The target is a leucine-rich repeat domain-containing protein from Bacteroidota.

Target sequence: MEKYKVDYSDFANFKGITIDFDYLEEGLDYAQKNNIKNVFVRSEKDEKRVVNFDFLEKRDFIQTFHWIVSLSKKSDVTGIYHLSKLKDFRWKVSNNFDFDLSFFPLLENINIGYDTKIYGWEMLHQLKRLLLSGVKTDNLTFLENTISLQYLRIIGASFTSIEGLENCVNLKTLFLQRCTALTKLKPTILHLYNLEQLNLEACRKVNIEELKGIDIKYISVI

Starting minibinder sequence: KFTEEEVEEQLQIFKEEFPDYAKHFDEEDLEYLRRLVRASSSPEHFLQLGNIHLEDFAENKIGY

Structure prediction before any mutation:
Amino acid sequence: MEKYKVDYSDFANFKGITIDFDYLEEGLDYAQKNNIKNVFVRSEKDEKRVVNFDFLEKRDFIQTFHWIVSLSKKSDVTGIYHLSKLKDFRWKVSNNFDFDLSFFPLLENINIGYDTKIYGWEMLHQLKRLLLSGVKTDNLTFLENTISLQYLRIIGASFTSIEGLENCVNLKTLFLQRCTALTKLKPTILHLYNLEQLNLEACRKVNIEELKGIDIKYISVI
Amino acid sequence: KFTEEEVEEQLQIFKEEFPDYAKHFDEEDLEYLRRLVRASSSPEHFLQLGNIHLEDFAENKIGY
């Protein structure tokens, strides 16, 4: 694997710089020197790292921060708060860490695993795209103030209703995968008058007959 | 509703539209895409579903 690679091609999976964790500082120095604001950090090694994110102290140029390197619980993630211009956050680690999202008011895109230690959702007025995995809440009321949301994807959840989304009137795509306890869908959907696409995958308790007559351009049930 | 012949036609059109992805599709990917065609109401609808699959594929299969 290369130490780091810049790719902005039309077919790039990540448009920015992809950095091997073992060459993190070298890759970040290159990104900063070349004004590359989109940073993705990964590792080929399948091991948990102890990381102090204070390495971000002088890296506030970063607007996209994707991190998929597994972290030991001994890691200090508070240095992520140095990213005052953060717009796009992808966080896939093997442990749960506290995050106050209110420190990132410019966030437009989030892809993370849900945890009760993540809060401040109500302050994300610019949030347009959200992917959450492993949602263990009873409903979605924690999202009731994310009124700019246009795309919501949930992968794995225990809730019985999507109550909370009624004010997310800009929502155009709702994709629910493995929401296996979900039964109450229609009451909330009827508030989402801009919804263009509804995708249900492995939502075993949703009554398909309930979807008849709903004015949504694209409905997919798998 | 697509016939099985039309399902294969839509899959072929999709592969030709995204050749850099399609060269990496295995049988599991192809069968999932067939399920997406069968779940769609039109070629335009399938393209929307297929693009979501490309995002997953990029994340899980080719280095995103």
């Amino acid at each position: 694997m290369e130490k780091y690679k810049v790719d902005y091609s039309d077919f790039a999976n990540f448009k920015g710089i992809t950095i091997d964790f073992d060459y993190l500082e070298e890759g970040l120095d290159y990104a900063q020197k070349n004004n590359i604001k989109n940073v993705f950090v990964r590792s080929e090694k399948d091991e948990k790292r102890v990381v102090n994110f204070d390495f971000l102290e002088k890296r506030d140029f970063i607007q996209t921060f994707h991190w998929i390197v597994s972290l030991s619980k001994k890691s200090d993630v508070t240095g992520i708060y140095h990213l005052s211009k953060l717009k796009d956050f992808r966080w896939k680690v093997s442990n749960n860490f506290d995050f106050d999202l209110s420190f990132f008011p410019l966030l437009e895109n989030i892809n993370i695993g849900y945890d009760t230690k993540i809060y401040g959702w109500e302050m994300l007025h610019q949030l347009k795209r959200l992917l959450l995995s492993g949602v263990k809440t009873d409903n979605l009321t924690f999202l009731e103030n994310t009124i700019s949301l246009q795309y919501l994807r949930i992968i794995g959840a225990s809730f019985t209703s999507i109550e909370g989304l009624e004010n997310c009137v800009n929502l155009k795509t709702l994709f629910l995968q493995r929401c296996t306890a979900l039964t109450k869908l229609k009451p909330t959907i009827l508030h989402l008058y801009n919804l263009e696409q509804l995708n249900l995958e492995a939502c075993r308790k949703v009554n398909i007959e309930e979807l008849k007559g709903i004015d949504i351009k694209y409905i997919s049930v798998i | 509703k697509f016939t099985e012949e039309e399902v294969e036609e839509q899959l072929q059109i999709f592969k030709e539209e995204f050749p850099d992805y399609a060269k990496h599709f295995d049988e599991e990917d192809l069968e999932y895409l067939r399920r997406l065609v069968r779940a769609s109401s039109s070629p335009e609808h399938f393209l929307q579903l297929g693009n979501i699959h490309l995002e997953d594929f990029a994340e899980n299969k080719i280095g995103y």

All structures described here, and every judgement that a change strengthens, weakens or maintains binding, come from computation rather than measurement.

The substitution E44N is predicted to be severely damaging relative to the starting design, which serves as the initial working design. Glu44, in the binder's fourth helix, forms a hydrogen bond with Tyr218 on a strand of the target. Asparagine is shorter and uncharged, so it plausibly cannot sustain that bond, although the mutant yields no reliable bound structure in which to check.

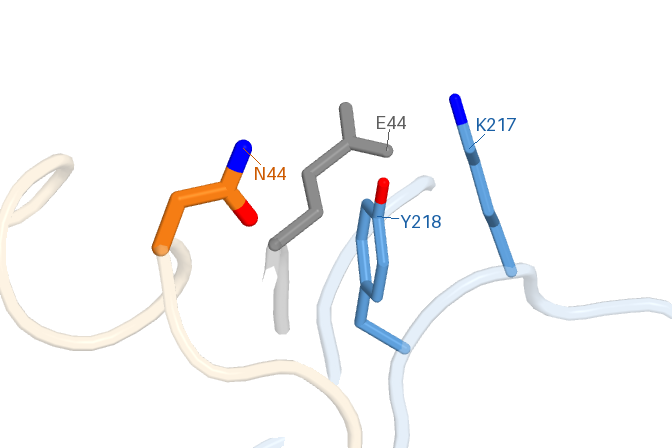
E44N beside target Lys217 and Tyr218, with the old side chain in gray, the new one in orange and target residues in blue. Dashes in these pictures mark polar contacts in a single prediction; only those that persist from model to model count as bonds in the text.

At the same position, E44Q is also predicted to be damaging, though less so. Glutamine matches the length of glutamate, yet it only grazes target Tyr218 and the hydrogen bond is gone. Together the two mutants suggest that reach is not enough, and that the carboxylate, a stronger acceptor than an amide, is the better partner for the tyrosine hydroxyl. Glu44 stays.

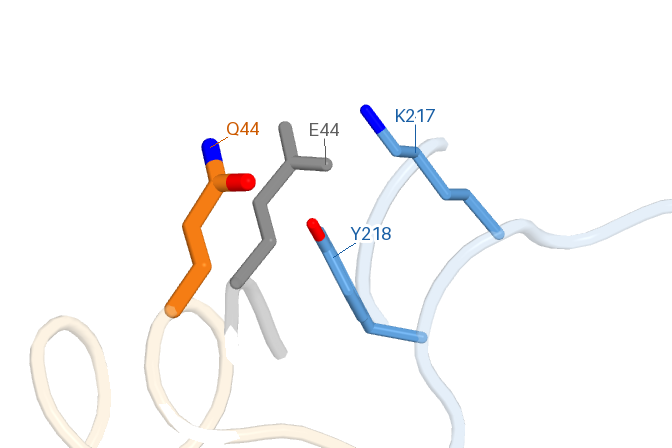
E44Q near target Lys217 and Tyr218.

D20E is predicted to be tolerated. Asp20, in the binder's second helix, rests against target Phe11, whereas the longer glutamate finds no lasting partner. An acidic side chain has little to offer an aromatic face, so the original contact probably contributes little. With nothing gained, the working design keeps Asp20.

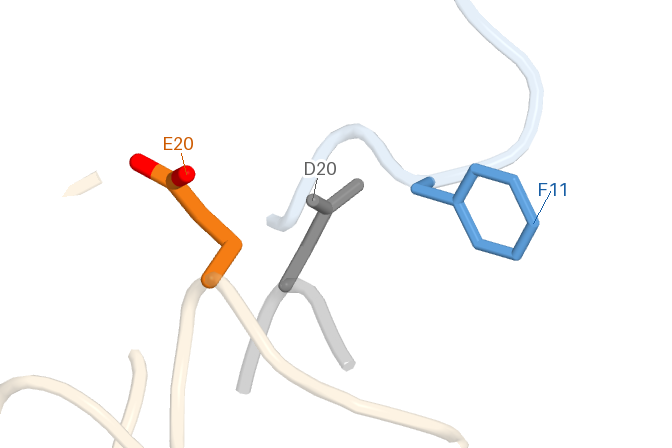
D20E alongside target Phe11.

Severe damage is predicted for H45R. His45, in the fourth helix, lies against target Tyr218, the residue that its neighbour Glu44 also engages. Arginine exchanges a compact, flat ring for a long, charged chain that may fit this spot poorly. No bound arrangement can be assigned with confidence, and the substitution is discarded.

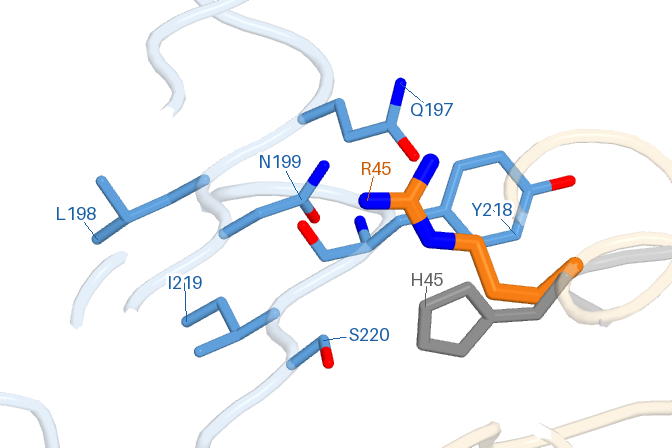
H45R laid onto the earlier design's pose, with target Gln197, Asn199, Tyr218 and Ser220 among the residues drawn.

The Y32V mutant is predicted to be highly damaging. From the binder's third helix, Tyr32 both lies against target Glu201 and hydrogen-bonds to it. Valine is short, has no polar group and is less suited to a helix. The loss of reach and bonding is a likely cause, but the modelled complex is too uncertain to show it. Tyr32 remains.

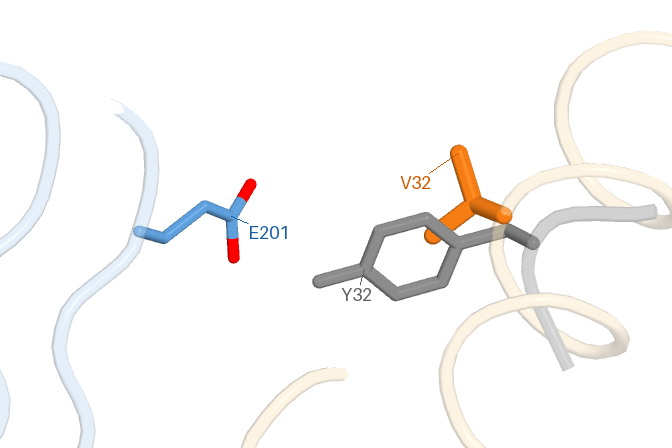
Y32V next to target Glu201.

For H45N, the prediction is a strongly damaging effect. Asparagine can mimic some of the hydrogen bonding of histidine, but it has no ring to set against target Tyr218, and the mutant has no dependable binding pose. Since both a longer and a smaller polar residue fare badly, the shape of His45 appears to matter, and it is retained.

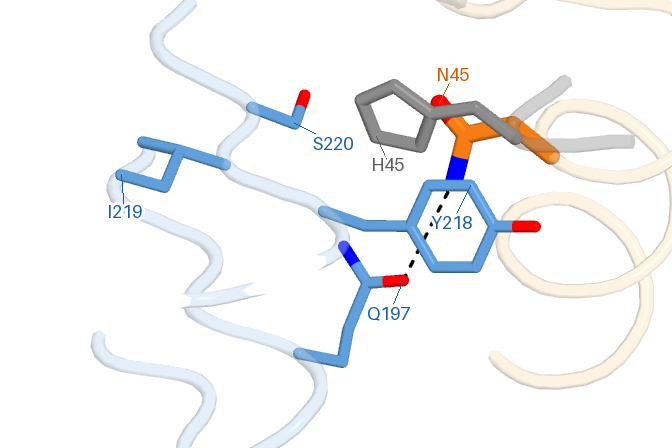
H45N with target Gln197, Tyr218, Ile219 and Ser220.

I62L is predicted to be highly advantageous. Ile62, near the end of the fourth helix, has no persistent contact with the target, while leucine settles against Phe11. Further contacts appear nearby: binder Tyr21 hydrogen-bonds to the backbone of target Ala12, binder Glu55 hydrogen-bonds to Asn13, and binder Ala58 meets Ala12, although binder Tyr64 leaves Asn13. Leucine branches farther from the backbone and favors helices more than isoleucine does, which may help seat this end of the binder. This mutant becomes the working design.

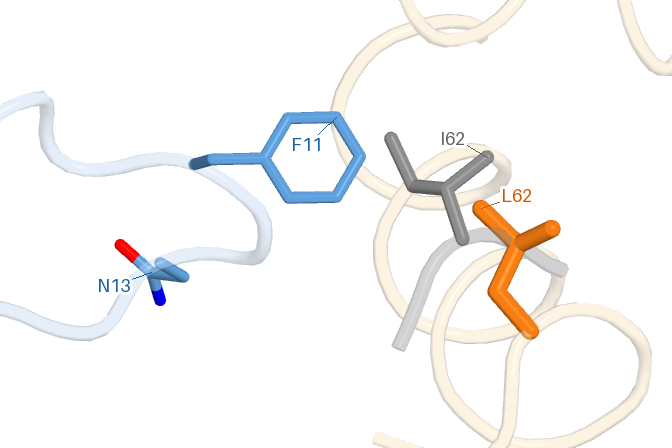
I62L near target Phe11 and Asn13.

Made on that background, Y21Q is predicted to be advantageous. Tyr21, in the second helix, lies on target Phe11 and bonds to the Ala12 backbone, and glutamine holds neither contact steadily. The contacts of binder Glu55 with Asn13, Ala58 with Ala12 and Leu62 with Phe11 also disappear, while binder Tyr64 comes to rest on target Asn13 and Phe14. Removing a bulky ring may let the binder's tail settle differently, but the contacts do not clearly explain the gain. Gln21 joins Leu62 in the working design.

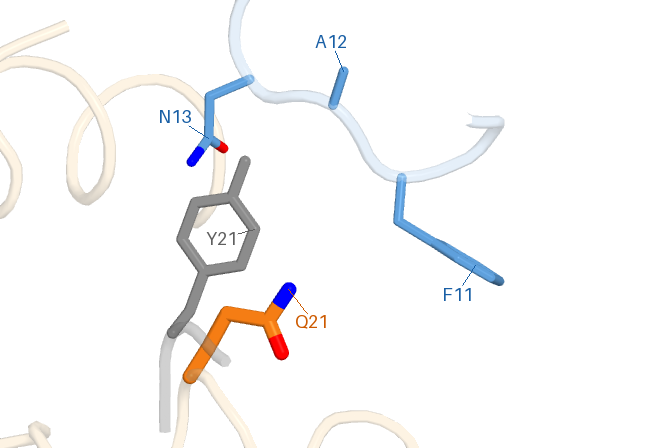
Y21Q with target Phe11, Ala12 and Asn13.

Y32W is predicted to be damaging. In the working design, Tyr32 touches target Glu201 and Ile222 and hydrogen-bonds to the glutamate. Tryptophan preserves the packing but not the bond. Elsewhere, binder Gln21, Leu62 and Tyr64 gather on target Phe11, and Tyr64 gives up Asn13 and Phe14. Read alongside the valine mutant, this suggests that bulk cannot replace a well-placed polar link to Glu201, and the tyrosine is kept.

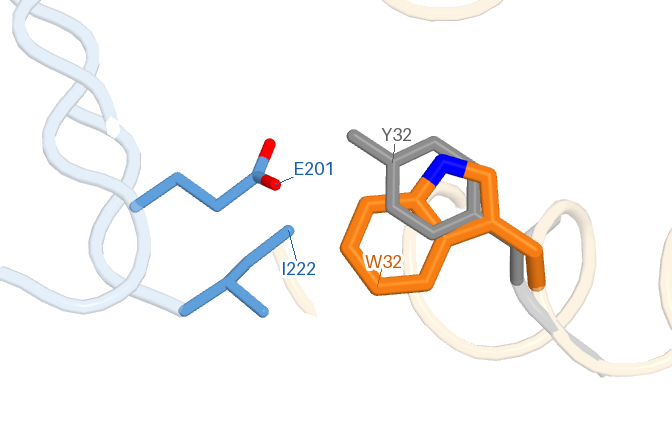
Y32W beside target Glu201 and Ile222.

The substitution Y64S is predicted to be very damaging. Tyr64, the binder's C-terminal residue, sits in a loop, where it contacts target Asn13, Phe14 and Phe40 and hydrogen-bonds through its backbone to Arg90. Serine makes only a glancing contact with Arg90. The large ring may anchor an otherwise mobile tail, helping to position its backbone as well. The working design is unchanged.

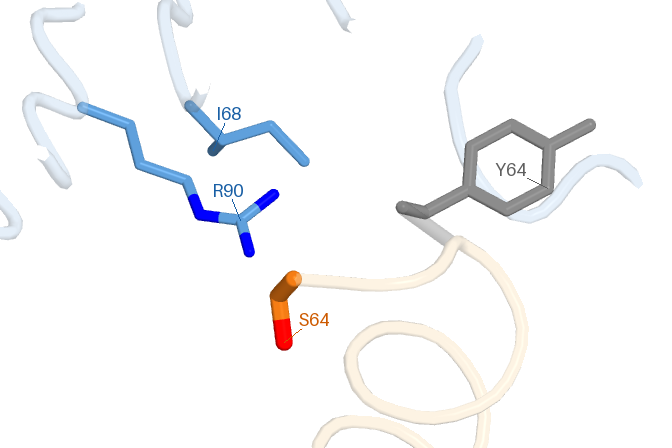
Y64S with target Ile68 and Arg90, the old binder laid onto the new pose.

By prediction, Y32R is tolerated. Arginine replaces the tyrosine's hydrogen bond to target Glu201 with a salt bridge, but also brings its positive charge close to target Arg153. Binder Arg35 and Leu36 gain contact with Ile222, and Ala39 with Ser220, while binder Glu44 loses its bond to Tyr218 and Tyr64 leaves Asn13 and Phe14. These gains and losses seem to cancel. Of the replacements for Tyr32, only arginine keeps a polar link to Glu201, which may be why it holds up, but it is not adopted.

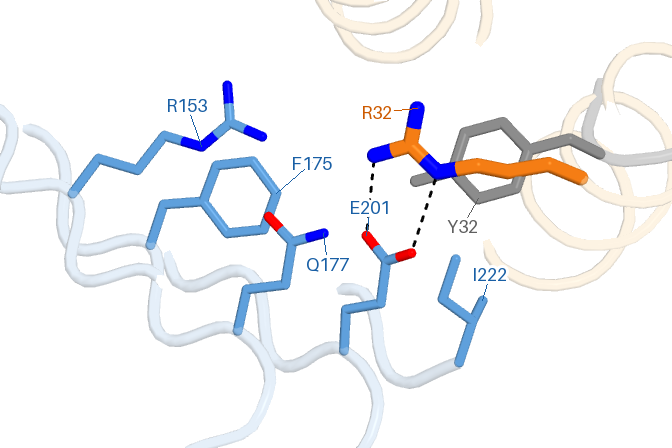
Y32R among target Arg153, Phe175, Gln177, Glu201 and Ile222.

An advantageous effect is predicted for Q48L. Gln48 lies about one helical turn beyond His45 and also leans on target Tyr218. Leucine keeps that contact and extends it to Gln197. A nonpolar side chain suits the face of an aromatic ring and is easier to bury than an amide without a bonding partner, which probably accounts for the gain. Leu48 is carried forward with Gln21 and Leu62.

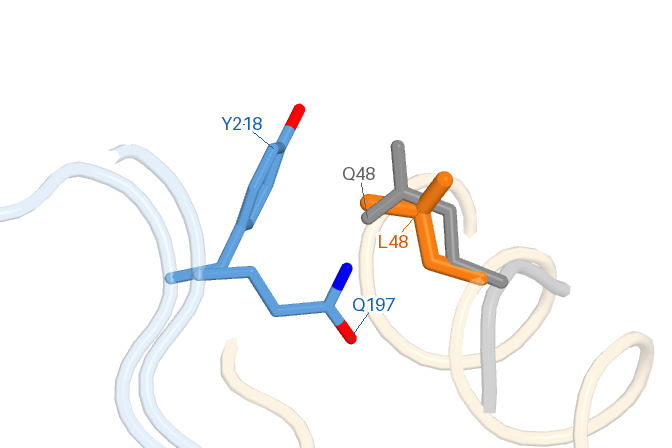
Q48L beside target Gln197 and Tyr218.

Y64N is predicted to be damaging. In the updated working design, the only steady interaction of Tyr64 is its backbone hydrogen bond to target Arg90. Asparagine preserves this and adds a contact with Asn13, so the contacts do not account for the decline. Still, both smaller residues tried here do worse than tyrosine, which argues for keeping the ring.

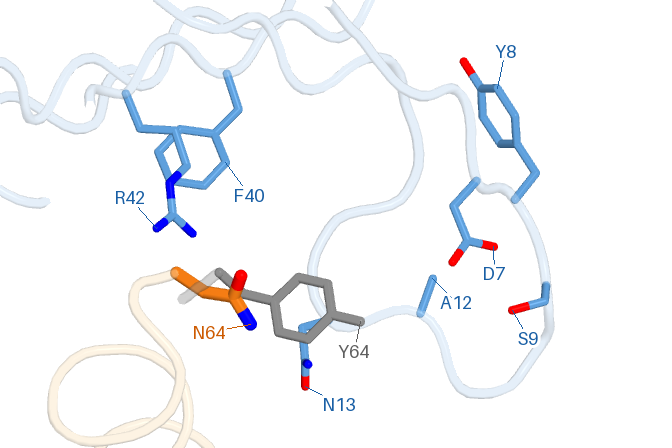
Y64N, with target Ala12, Asn13, Phe40 and Arg42 among the surrounding residues.

The E59M mutant is predicted to be tolerated. Glu59, in the fourth helix, lies along target Arg90 and forms a salt bridge with it. Methionine keeps the packing without the charge. The salt bridge may therefore add little, or better nonpolar contact may make up for its loss. Glu59 is left in place.

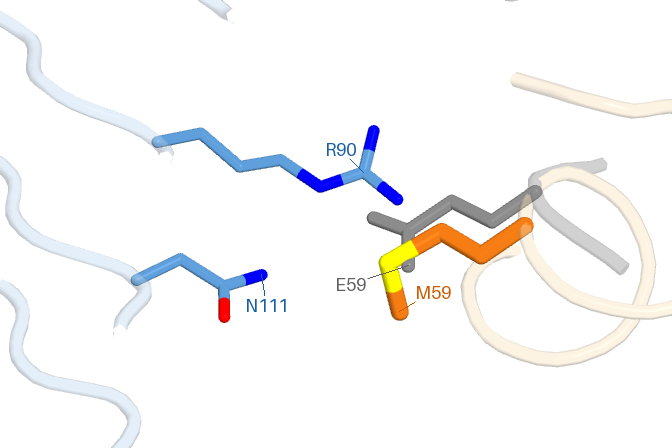
E59M near target Arg90 and Asn111.

A damaging effect is predicted for L54V. Neither leucine nor valine at this position in the fourth helix touches the target consistently, yet the mutant loses a salt bridge between the adjacent binder residue, Glu55, and target Arg129. The effect is presumably indirect: the smaller, β-branched valine may weaken the helix or its packing within the binder, and so displace its neighbour. Leu54 is retained.

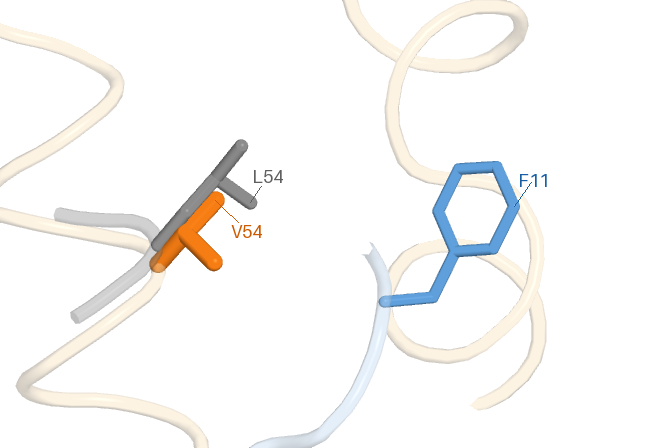
L54V shown with target Phe11.

E59Q is predicted to be tolerated. Like methionine, glutamine stays against target Arg90 while giving up the salt bridge of Glu59. Since acidic, neutral polar and nonpolar residues all perform similarly, a long side chain lying along the arginine seems to matter more than its charge. The working design again keeps glutamate.

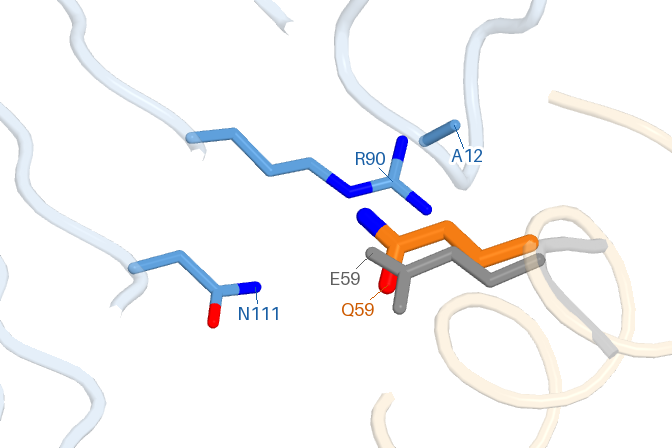
E59Q with target Ala12, Arg90 and Asn111.

For E55Y, the predicted effect is damaging. Tyrosine removes the salt bridge between binder Glu55 and target Arg129 and rests against Asn13 instead, which appears to be poor compensation. The same bridge is lost in L54V, supporting the inference that this charge pair matters more than the one at position 59. The substitution is not taken up.

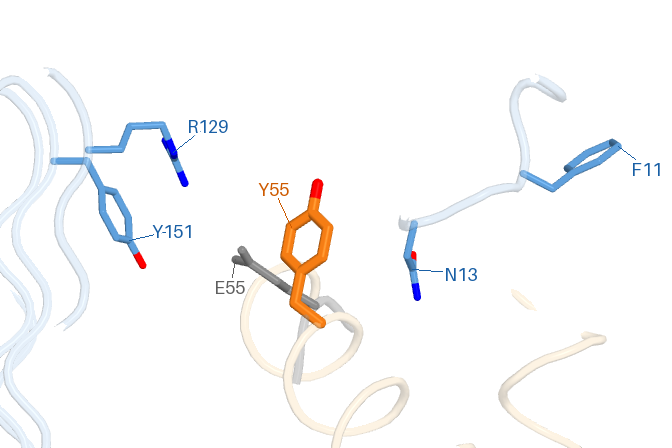
E55Y among target Phe11, Asn13, Arg129 and Tyr151.

The best design overall is thus Y21Q+Q48L+I62L. It is predicted to bind far better than the starting design, and its interface is modelled with confidence.

Final sequence: KFTEEEVEEQLQIFKEEFPDQAKHFDEEDLEYLRRLVRASSSPEHFLLLGNIHLEDFAENKLGY

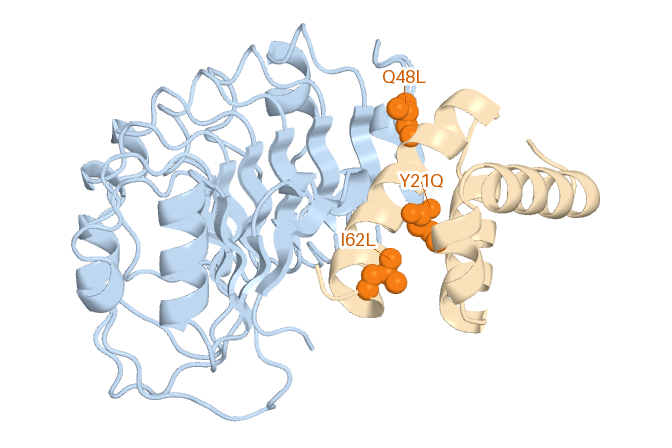
The whole final complex, with the target in pale blue, the binder in pale orange and the side chains that differ from the start as orange spheres.

Against this target, the predictions favor a binder whose fourth helix surrounds Tyr218 with a carboxylate at position 44, a histidine ring at 45 and a nonpolar leucine at 48. Position 32 does best with a long side chain that bonds to target Glu201, as tyrosine or arginine does. Facing the target's arginines, an acid is preferred at 55 for Arg129, whereas glutamate, glutamine and methionine serve equally at 59 beside Arg90. The final model also pairs binder Asp56 with Arg153, Ile52 with Phe175, Leu49 with Ser220, Leu36 and Ala39 with Ile222, and the Gly63 backbone with Arg42, although these positions are untested.

Around target Phe11, the predictions favor leucine at 62, glutamine over tyrosine at 21 and a terminal tyrosine at 64, even though their modelled contacts shift from one structure to the next. They weigh against amides at 44, arginine or asparagine at 45, valine or tryptophan at 32, tyrosine at 55 and small polar residues at 64. Leucine is also preferred to valine at 54, where it appears to support the interface without touching the target.